# Fitting a minibinder to a peptidase A1 domain

The binder covers a patch on a peptidase A1 domain-containing protein that is made up of a short helix, neighbouring strands and several loops. This surface mixes hydrophobic side chains with charged and polar groups. The binder, 66 residues long, meets it with a helix and the face of a β-sheet.

Target sequence: MVVACPGGCQAIMDTGTSLLIGPPDPILNILKSINAQTTSTGEYIVSCDDVQSLPDIVFTINGVAYPVPASAYIRRGQTDICYSNLYIDTSGSFRPWVLGDVFLRLYFTVFDRANNRI

Starting binder sequence: SNSLTLRRLPGGEYEVRVYSRDRRYFERVVEAIARRFGYRVVKESDRVYKLYDRNGRLQFVLVYVN

Predicted starting complex, target first:
């Protein structure tokens, strides 16, 4: 497994995106751990042959671990090319993680804003 | 306007090219990685920084591109 945020995550839950968006430092470490590379058009890709052996990415939020399997953070593209749903926030603010539908569909009962408004 | 590209080098370390009009953004990226993972920073030139783990293994080559 790969730890997304050593020492814990600050995260915003966002149904307006499908992606997992994070600061450059933890994202680059994750991309390195899964042998990802950038295409000439800016996509983060891995070999589809590697996907079955890729680790869970673990987000620790308020002391609770939330594993995200490769089946959630990788999507199939062309035959030999698979795409990462991880994206680097390049705004320069080094903001908290933005956890979109890739995360929320695994843990919607924990982070559903309707359920959390009580 | 900022962007980062990632390429694996033959030795297993990663080259990260940081495209930015603002050198301070590049410096913040270098420092953020180094602080989070306890890497040692070696400035090879004004535009090339190398990050080593505590075992002396090279993990990242960060290249500033403006």
């Amino acid at each position: 497994m790969v730890v997304a945020c050593p020492g814990g995550c600050q995260a915003i839950m966002d149904t307006g995106t499908s992606l997992l968006i994070g600061p450059p430092d933890p994202i680059l470490n994750i991309l390195k751990s899964i042998n990802a590379q950038t295409t000439s058009t800016g996509e983060y890709i891995v070999s589809c042959d590697d996907v079955q052996s890729l680790p869970d990415i673990v987000f620790t939020i308020n002391g609770v671990a939330y594993p995200v399997p490769a089946s959630a953070y990788i999507r199939r593209g062309q035959t030999d090319i698979c795409y990462s749903n991880l994206y680097i926030d390049t705004s320069g603010s080094f903001r908290p993680w933005v956890l979109g539908d890739v995360f929320l569909r695994l843990y919607f009962t924990v982070f559903d804003r309707a359920n959390n408004r009580i | 306007s900022n962007s980062l590209t990632l390429r694996r080098l033959p030795g297993g370390e990663y080259e990260v090219r940081v495209y930015s009009r603002d050198r301070r953004y590049f410096e913040r990226v270098v420092e953020a990685i180094a602080r989070r993972f306890g890497y040692r920073v070696v400035k090879e030139s004004d535009r090339v920084y190398k990050l080593y783990d505590r075992n002396g293994r090279l993990q990242f080559v960060l290249v500033y591109v403006n």

Every structure and effect described here is computed rather than measured. Each candidate is made from the current lead, meaning the best design so far, and compared with it.

## The binder helix opposite target Asp25

How does Arg36Thr fare against the target compared with the starting design? It is predicted to fare better, and it becomes the current lead. Arg36, on the binder helix, lies against target Asp25 and Pro26 and forms a salt bridge with Asp25. Threonine hydrogen-bonds to that aspartate instead and trades target Pro26 for Pro6, while binder Asn2 loses its packing against target Thr90. A compact hydrogen-bond donor seems to suit this spot better than a long, flexible cation.

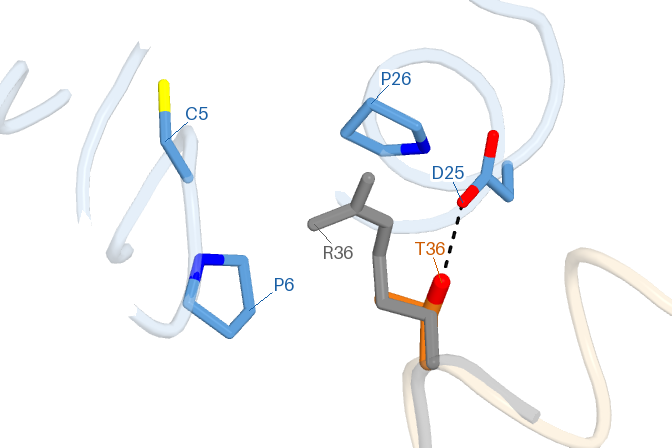
Arg36Thr, with the old side chain in gray, the new one in orange, and target Cys5, Pro6, Asp25 and Pro26 in blue. These views use one predicted model apiece and draw its polar contacts as dashes; only those that persist from model to model count as bonds in the text.

Does Thr36Met leave the binder's affinity intact? No, predicted affinity drops, so Thr36 stays. Methionine touches target Pro6, Asp25 and Pro26 but cannot replace threonine's hydrogen bond, and binder Phe37 loses contact with Asp25. The added nonpolar surface apparently does not make up for these losses.

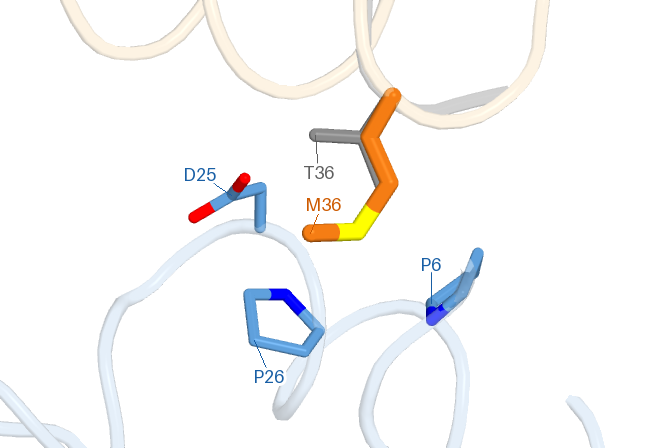
Thr36Met beside target Pro6, Asp25 and Pro26.

## The binder's sheet and helix face

Is Tyr14Asn with Arg28Leu an upgrade over the current lead? No, it is a large predicted downgrade, and neither mutation is kept. In the lead, Tyr14 on the second strand rests against target Lys32, while Arg28 on the helix touches target Phe94 and hydrogen-bonds to the backbone of Gly92. Asparagine lacks the broad ring, and leucine's side chain cannot donate that bond. The candidate has no reliable placement on the target, and either loss could be responsible.

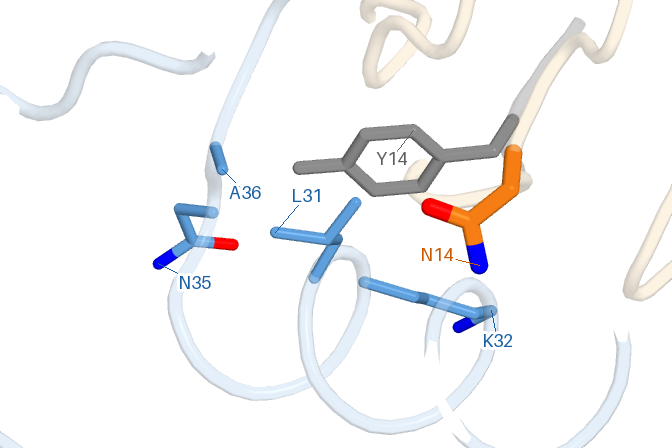
Tyr14Asn laid onto the earlier design's pose, with target Leu31, Lys32, Asn35 and Ala36.

Is Thr5Ala with Val16Trp an improvement for binding? No, it is modelled as a long step backward, and the lead is unchanged. Both positions lie in the binder's sheet, where Thr5 contacts target Thr38 and Val16 contacts target Leu28. The new contacts are too uncertain to read. Tryptophan may be too bulky for valine's place, but its effect cannot be separated from that of trimming Thr5.

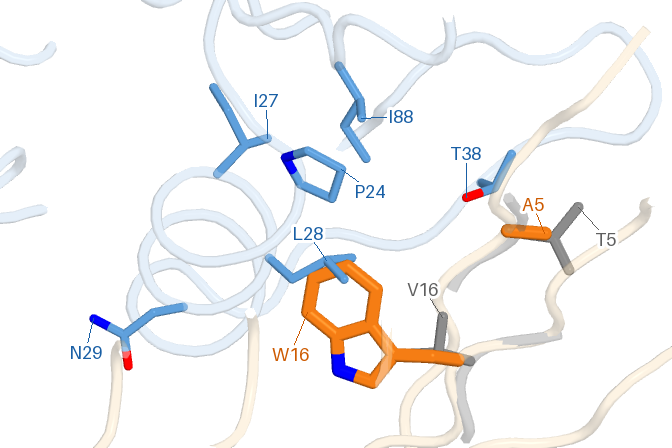
Val16Trp and Thr5Ala laid onto the earlier design's pose, with target residues including Pro24, Leu28, Thr38 and Ile88.

Does Leu6Val with Ala32Tyr weaken or strengthen the association? It greatly weakens the predicted association and is set aside. Leu6, on the binder's first strand, touches target Leu31 and pairs its backbone with target Thr38. Ala32, on the helix, sits against target Asp25 and Phe94. Valine could fall short of its partner, or tyrosine could crowd the helix face, but no trustworthy bound arrangement emerges to decide the matter.

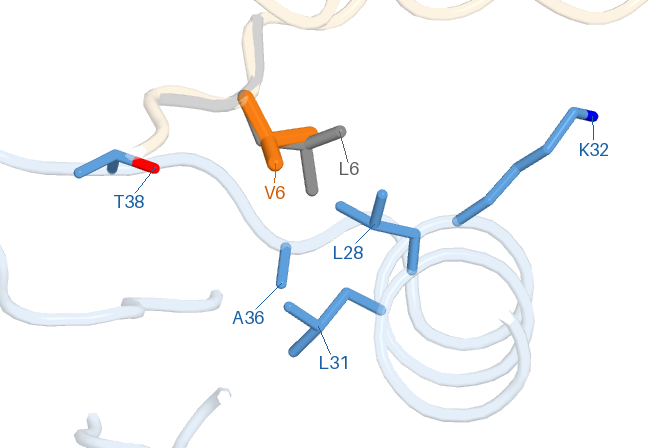
Leu6Val laid onto the earlier design's pose, with target Leu28, Leu31, Lys32, Ala36 and Thr38.

Suppose Leu4Tyr and Arg8Gln are introduced: what happens to binding? It is expected to weaken sharply, so both are dropped. On the lead's first strand, Leu4 meets target Ile88, whereas Arg8 only grazes target Asn35 and Gln37. A larger, more polar ring at a hydrophobic contact is a plausible cause, though the mutations come together and the candidate's position on the target is unresolved.

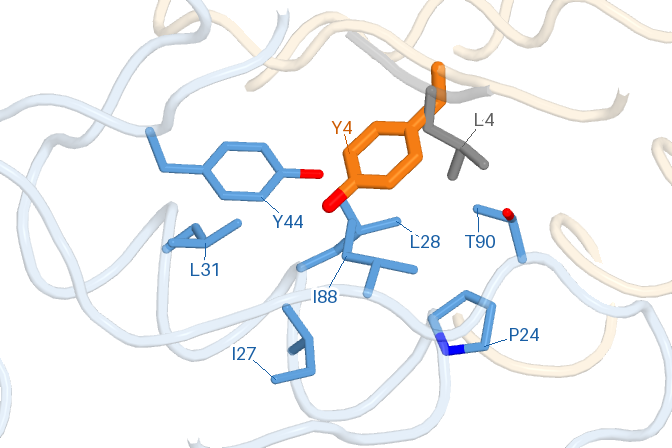
Leu4Tyr laid onto the earlier design's pose, with target residues including Leu28, Tyr44, Ile88 and Thr90.

How does Val16Arg fare compared with the current lead? It fares far worse in the prediction, and Val16 stays. Valine offers a small hydrophobic surface to target Leu28, while the arginine candidate cannot be placed with confidence. A long, charged side chain is probably hard to accommodate here, and a shortage of room would also fit the tryptophan candidate's result.

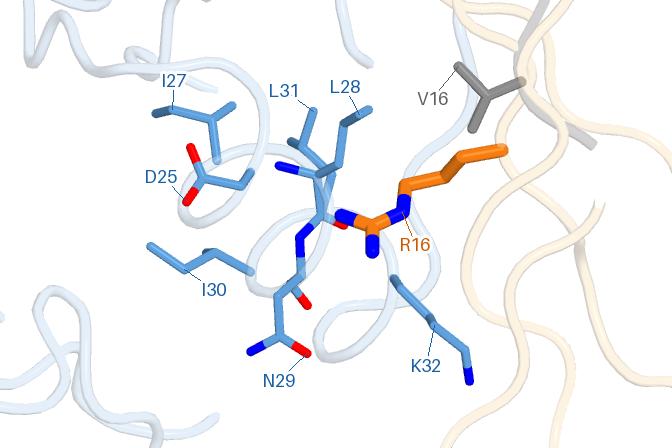
Val16Arg laid onto the earlier design's pose, with target residues including Asp25, Leu28, Leu31 and Lys32.

Does Ala32Lys leave affinity intact? No, computed affinity falls steeply, and Ala32 is retained. Alanine fits against target Asp25 and Phe94, but lysine finds no lasting partner, despite the nearby negative charge. The binder shifts, separating its Thr5 from target Thr38 and breaking the hydrogen bond from its Arg28 to target Gly92. Together with the tyrosine candidate, this suggests that the helix needs a small residue here to sit close.

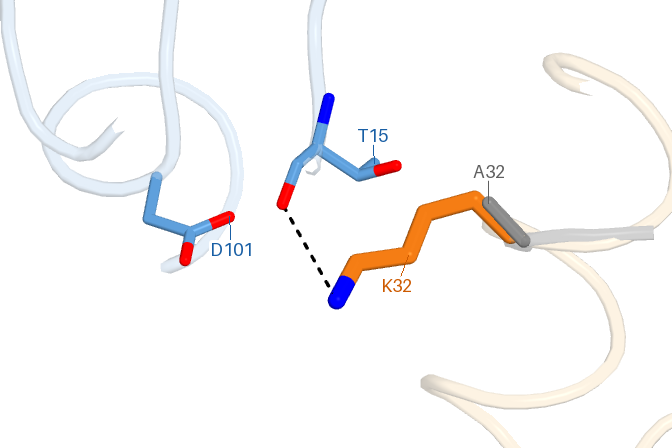
Ala32Lys, with the old binder laid onto the new pose, near target Thr15 and Asp101.

## Along the binder helix and the adjoining strands

Is Gly12Asp with Phe37Val an upgrade for binding? No, it is a predicted downgrade and is not carried forward. On the binder's second strand, position 12 goes from brushing target Lys32 to hydrogen-bonding with it through the binder backbone. On the helix, Phe37 covers target Asp25, Pro26 and Asn29, whereas valine scarcely reaches Asn29, and binder Thr36 also loses its packing against Asp25. These losses may outweigh the gains, which include binder Leu4 touching target Leu28 and binder Arg8 hydrogen-bonding to target Asn35.

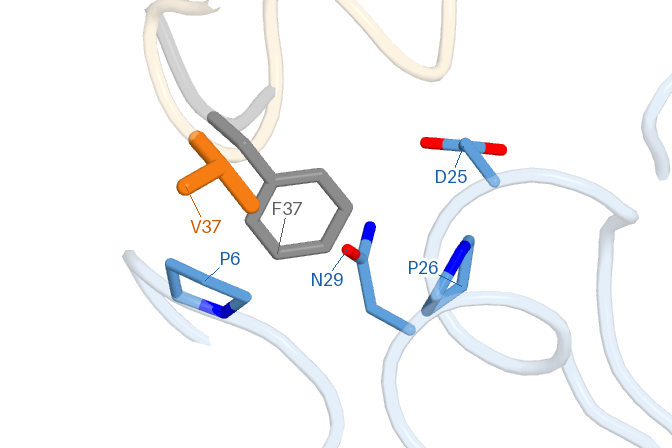
Phe37Val beside target Pro6, Asp25, Pro26 and Asn29.

Is Thr36Phe with Gln59Arg an improvement over the current lead? No, the prediction is a major step backward, and the lead stands. Phenylalanine removes the hydroxyl that bonds to target Asp25. Gln59, on the binder's fifth strand, touches and hydrogen-bonds to target Lys32, so arginine there could bring like charges together. Either mutation might hurt, and there is no dependable bound structure to tell them apart.

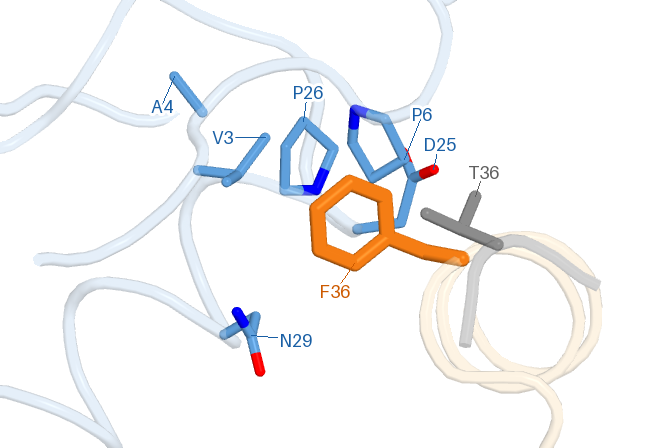
Thr36Phe laid onto the earlier design's pose, with target residues including Pro6, Asp25, Pro26 and Asn29.

Does Arg28Ile weaken or strengthen the association? It weakens the modelled association, so Arg28 remains. Isoleucine still touches target Phe94 but gives up the hydrogen bond to the Gly92 backbone. Binder Tyr25 also parts from target Phe94, and binder Phe60 from target Leu28. Arginine's polar tip probably helps seat the helix against this target loop.

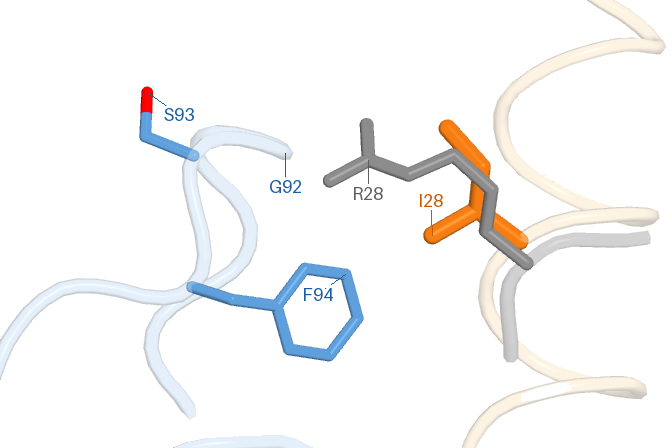
Arg28Ile beside target Gly92, Ser93 and Phe94.

Suppose the binder carries Thr36Ala: what happens to its binding? It is predicted to weaken greatly, and Thr36 is kept. Alanine still touches target Asp25 but loses both the hydrogen bond to it and the contact with target Pro6. Methionine, which keeps the Pro6 contact, costs less, suggesting that threonine contributes through both packing and polarity.

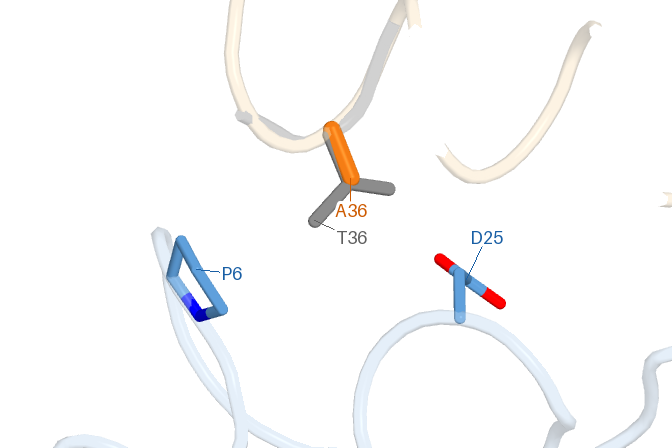
Thr36Ala beside target Pro6 and Asp25.

How does Leu6Phe with Val29Glu fare against the target? It is computed to fare much worse than the current lead and is discarded. In the lead, Leu6 meets target Leu31, and Val29 on the helix nestles against target Pro24 and Phe94. The candidate settles into no convincing position. A rigid ring might disturb the strand pairing, and glutamate would put a charge against nonpolar surface, but neither effect is isolated.

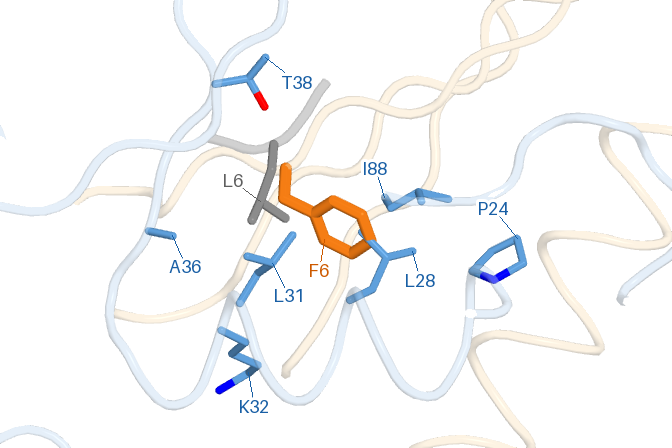
Leu6Phe laid onto the earlier design's pose, with target residues including Leu28, Leu31, Thr38 and Ile88.

## The binder's first strand and helix position 37

Does Thr5Asn with Phe37Trp leave affinity unchanged? No, predicted affinity increases, and this candidate becomes the current lead. Asn5 touches target Thr38, as threonine does. Trp37 keeps target Asn29 and exchanges packing against Asp25 and Pro26 for contact with Pro6 and a hydrogen bond to the Asp25 backbone. Meanwhile, binder Leu4 and Leu6 both gain target Leu28, and Leu6 also reaches target Tyr44. The benefit could come from the larger ring, a better-seated strand, or both.

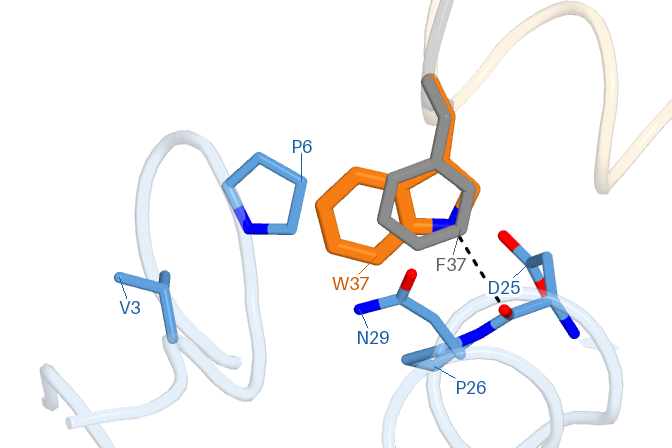
Phe37Trp beside target Val3, Pro6, Asp25, Pro26 and Asn29.

Is Ser3Thr with Trp37Tyr an upgrade over the current lead? Yes, it is a predicted upgrade, and both mutations are carried forward. Ser3, on the binder's first strand, only skims target Thr90, and threonine makes no consistent contact. Tyr37 gives up the bond to the target backbone but keeps target Pro6 and Asn29 and adds Pro26. Aromatic rings often stack well against prolines, which may explain the gain, although threonine could help indirectly by favoring the strand conformation.

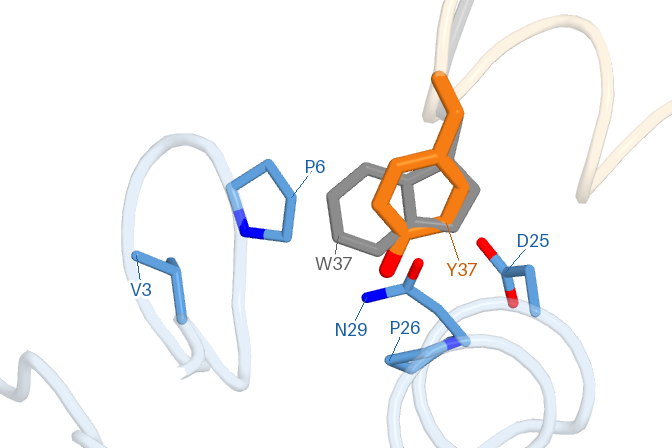
Trp37Tyr beside target Val3, Pro6, Asp25, Pro26 and Asn29.

Is Tyr37Phe an improvement for binding? No, it is a predicted step backward, so Tyr37 stays. Without the hydroxyl, the ring lies against target Asp25 and Asn29 and leaves both prolines. This single mutation isolates a preference for tyrosine over phenylalanine. The hydroxyl shows no hydrogen bond to the target, so it may act by extending or positioning the side chain.

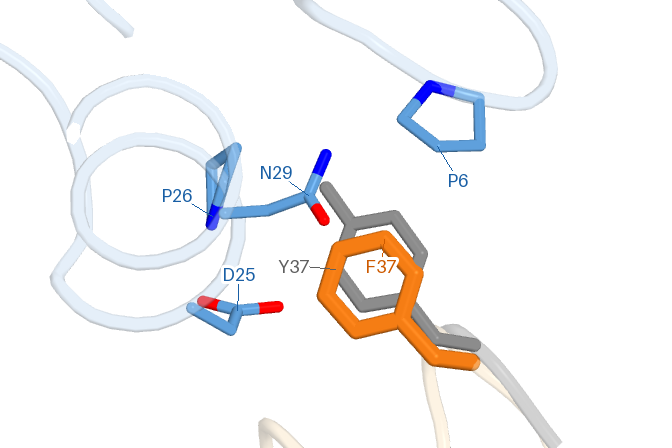
Tyr37Phe beside target Pro6, Asp25, Pro26 and Asn29.

## The whole interface

The best design overall carries Ser3Thr, Thr5Asn, Arg36Thr and Phe37Tyr. It is predicted to bind far better than the starting design, and its interface is modelled with confidence.

Final binder sequence: SNTLNLRRLPGGEYEVRVYSRDRRYFERVVEAIARTYGYRVVKESDRVYKLYDRNGRLQFVLVYVN

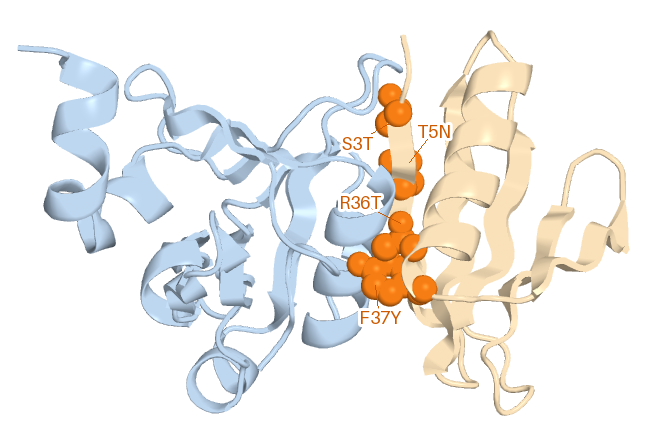
The final complex, with the target in pale blue, the binder in pale orange and the side chains that differ from the start as orange spheres.

On the binder helix, the predictions favor threonine at 36 to hydrogen-bond with target Asp25, and tyrosine at 37 to cover target Pro6, Pro26 and Asn29. They also favor a small residue at 32 and arginine at 28 to reach the backbone of target Gly92.

In the sheet, they favor a compact hydrophobic residue at 16, facing target Leu28. Paired mutations give less direct support for keeping the binder's aliphatic Leu4, Leu6 and helix residue Val29, along with Tyr14 and Gln59 beside target Lys32. The predictions argue against long or bulky side chains at 16 and 32, against losing the hydrogen-bond donors at 28 and 36 and, more tentatively, against giving up the aromatic ring at 37.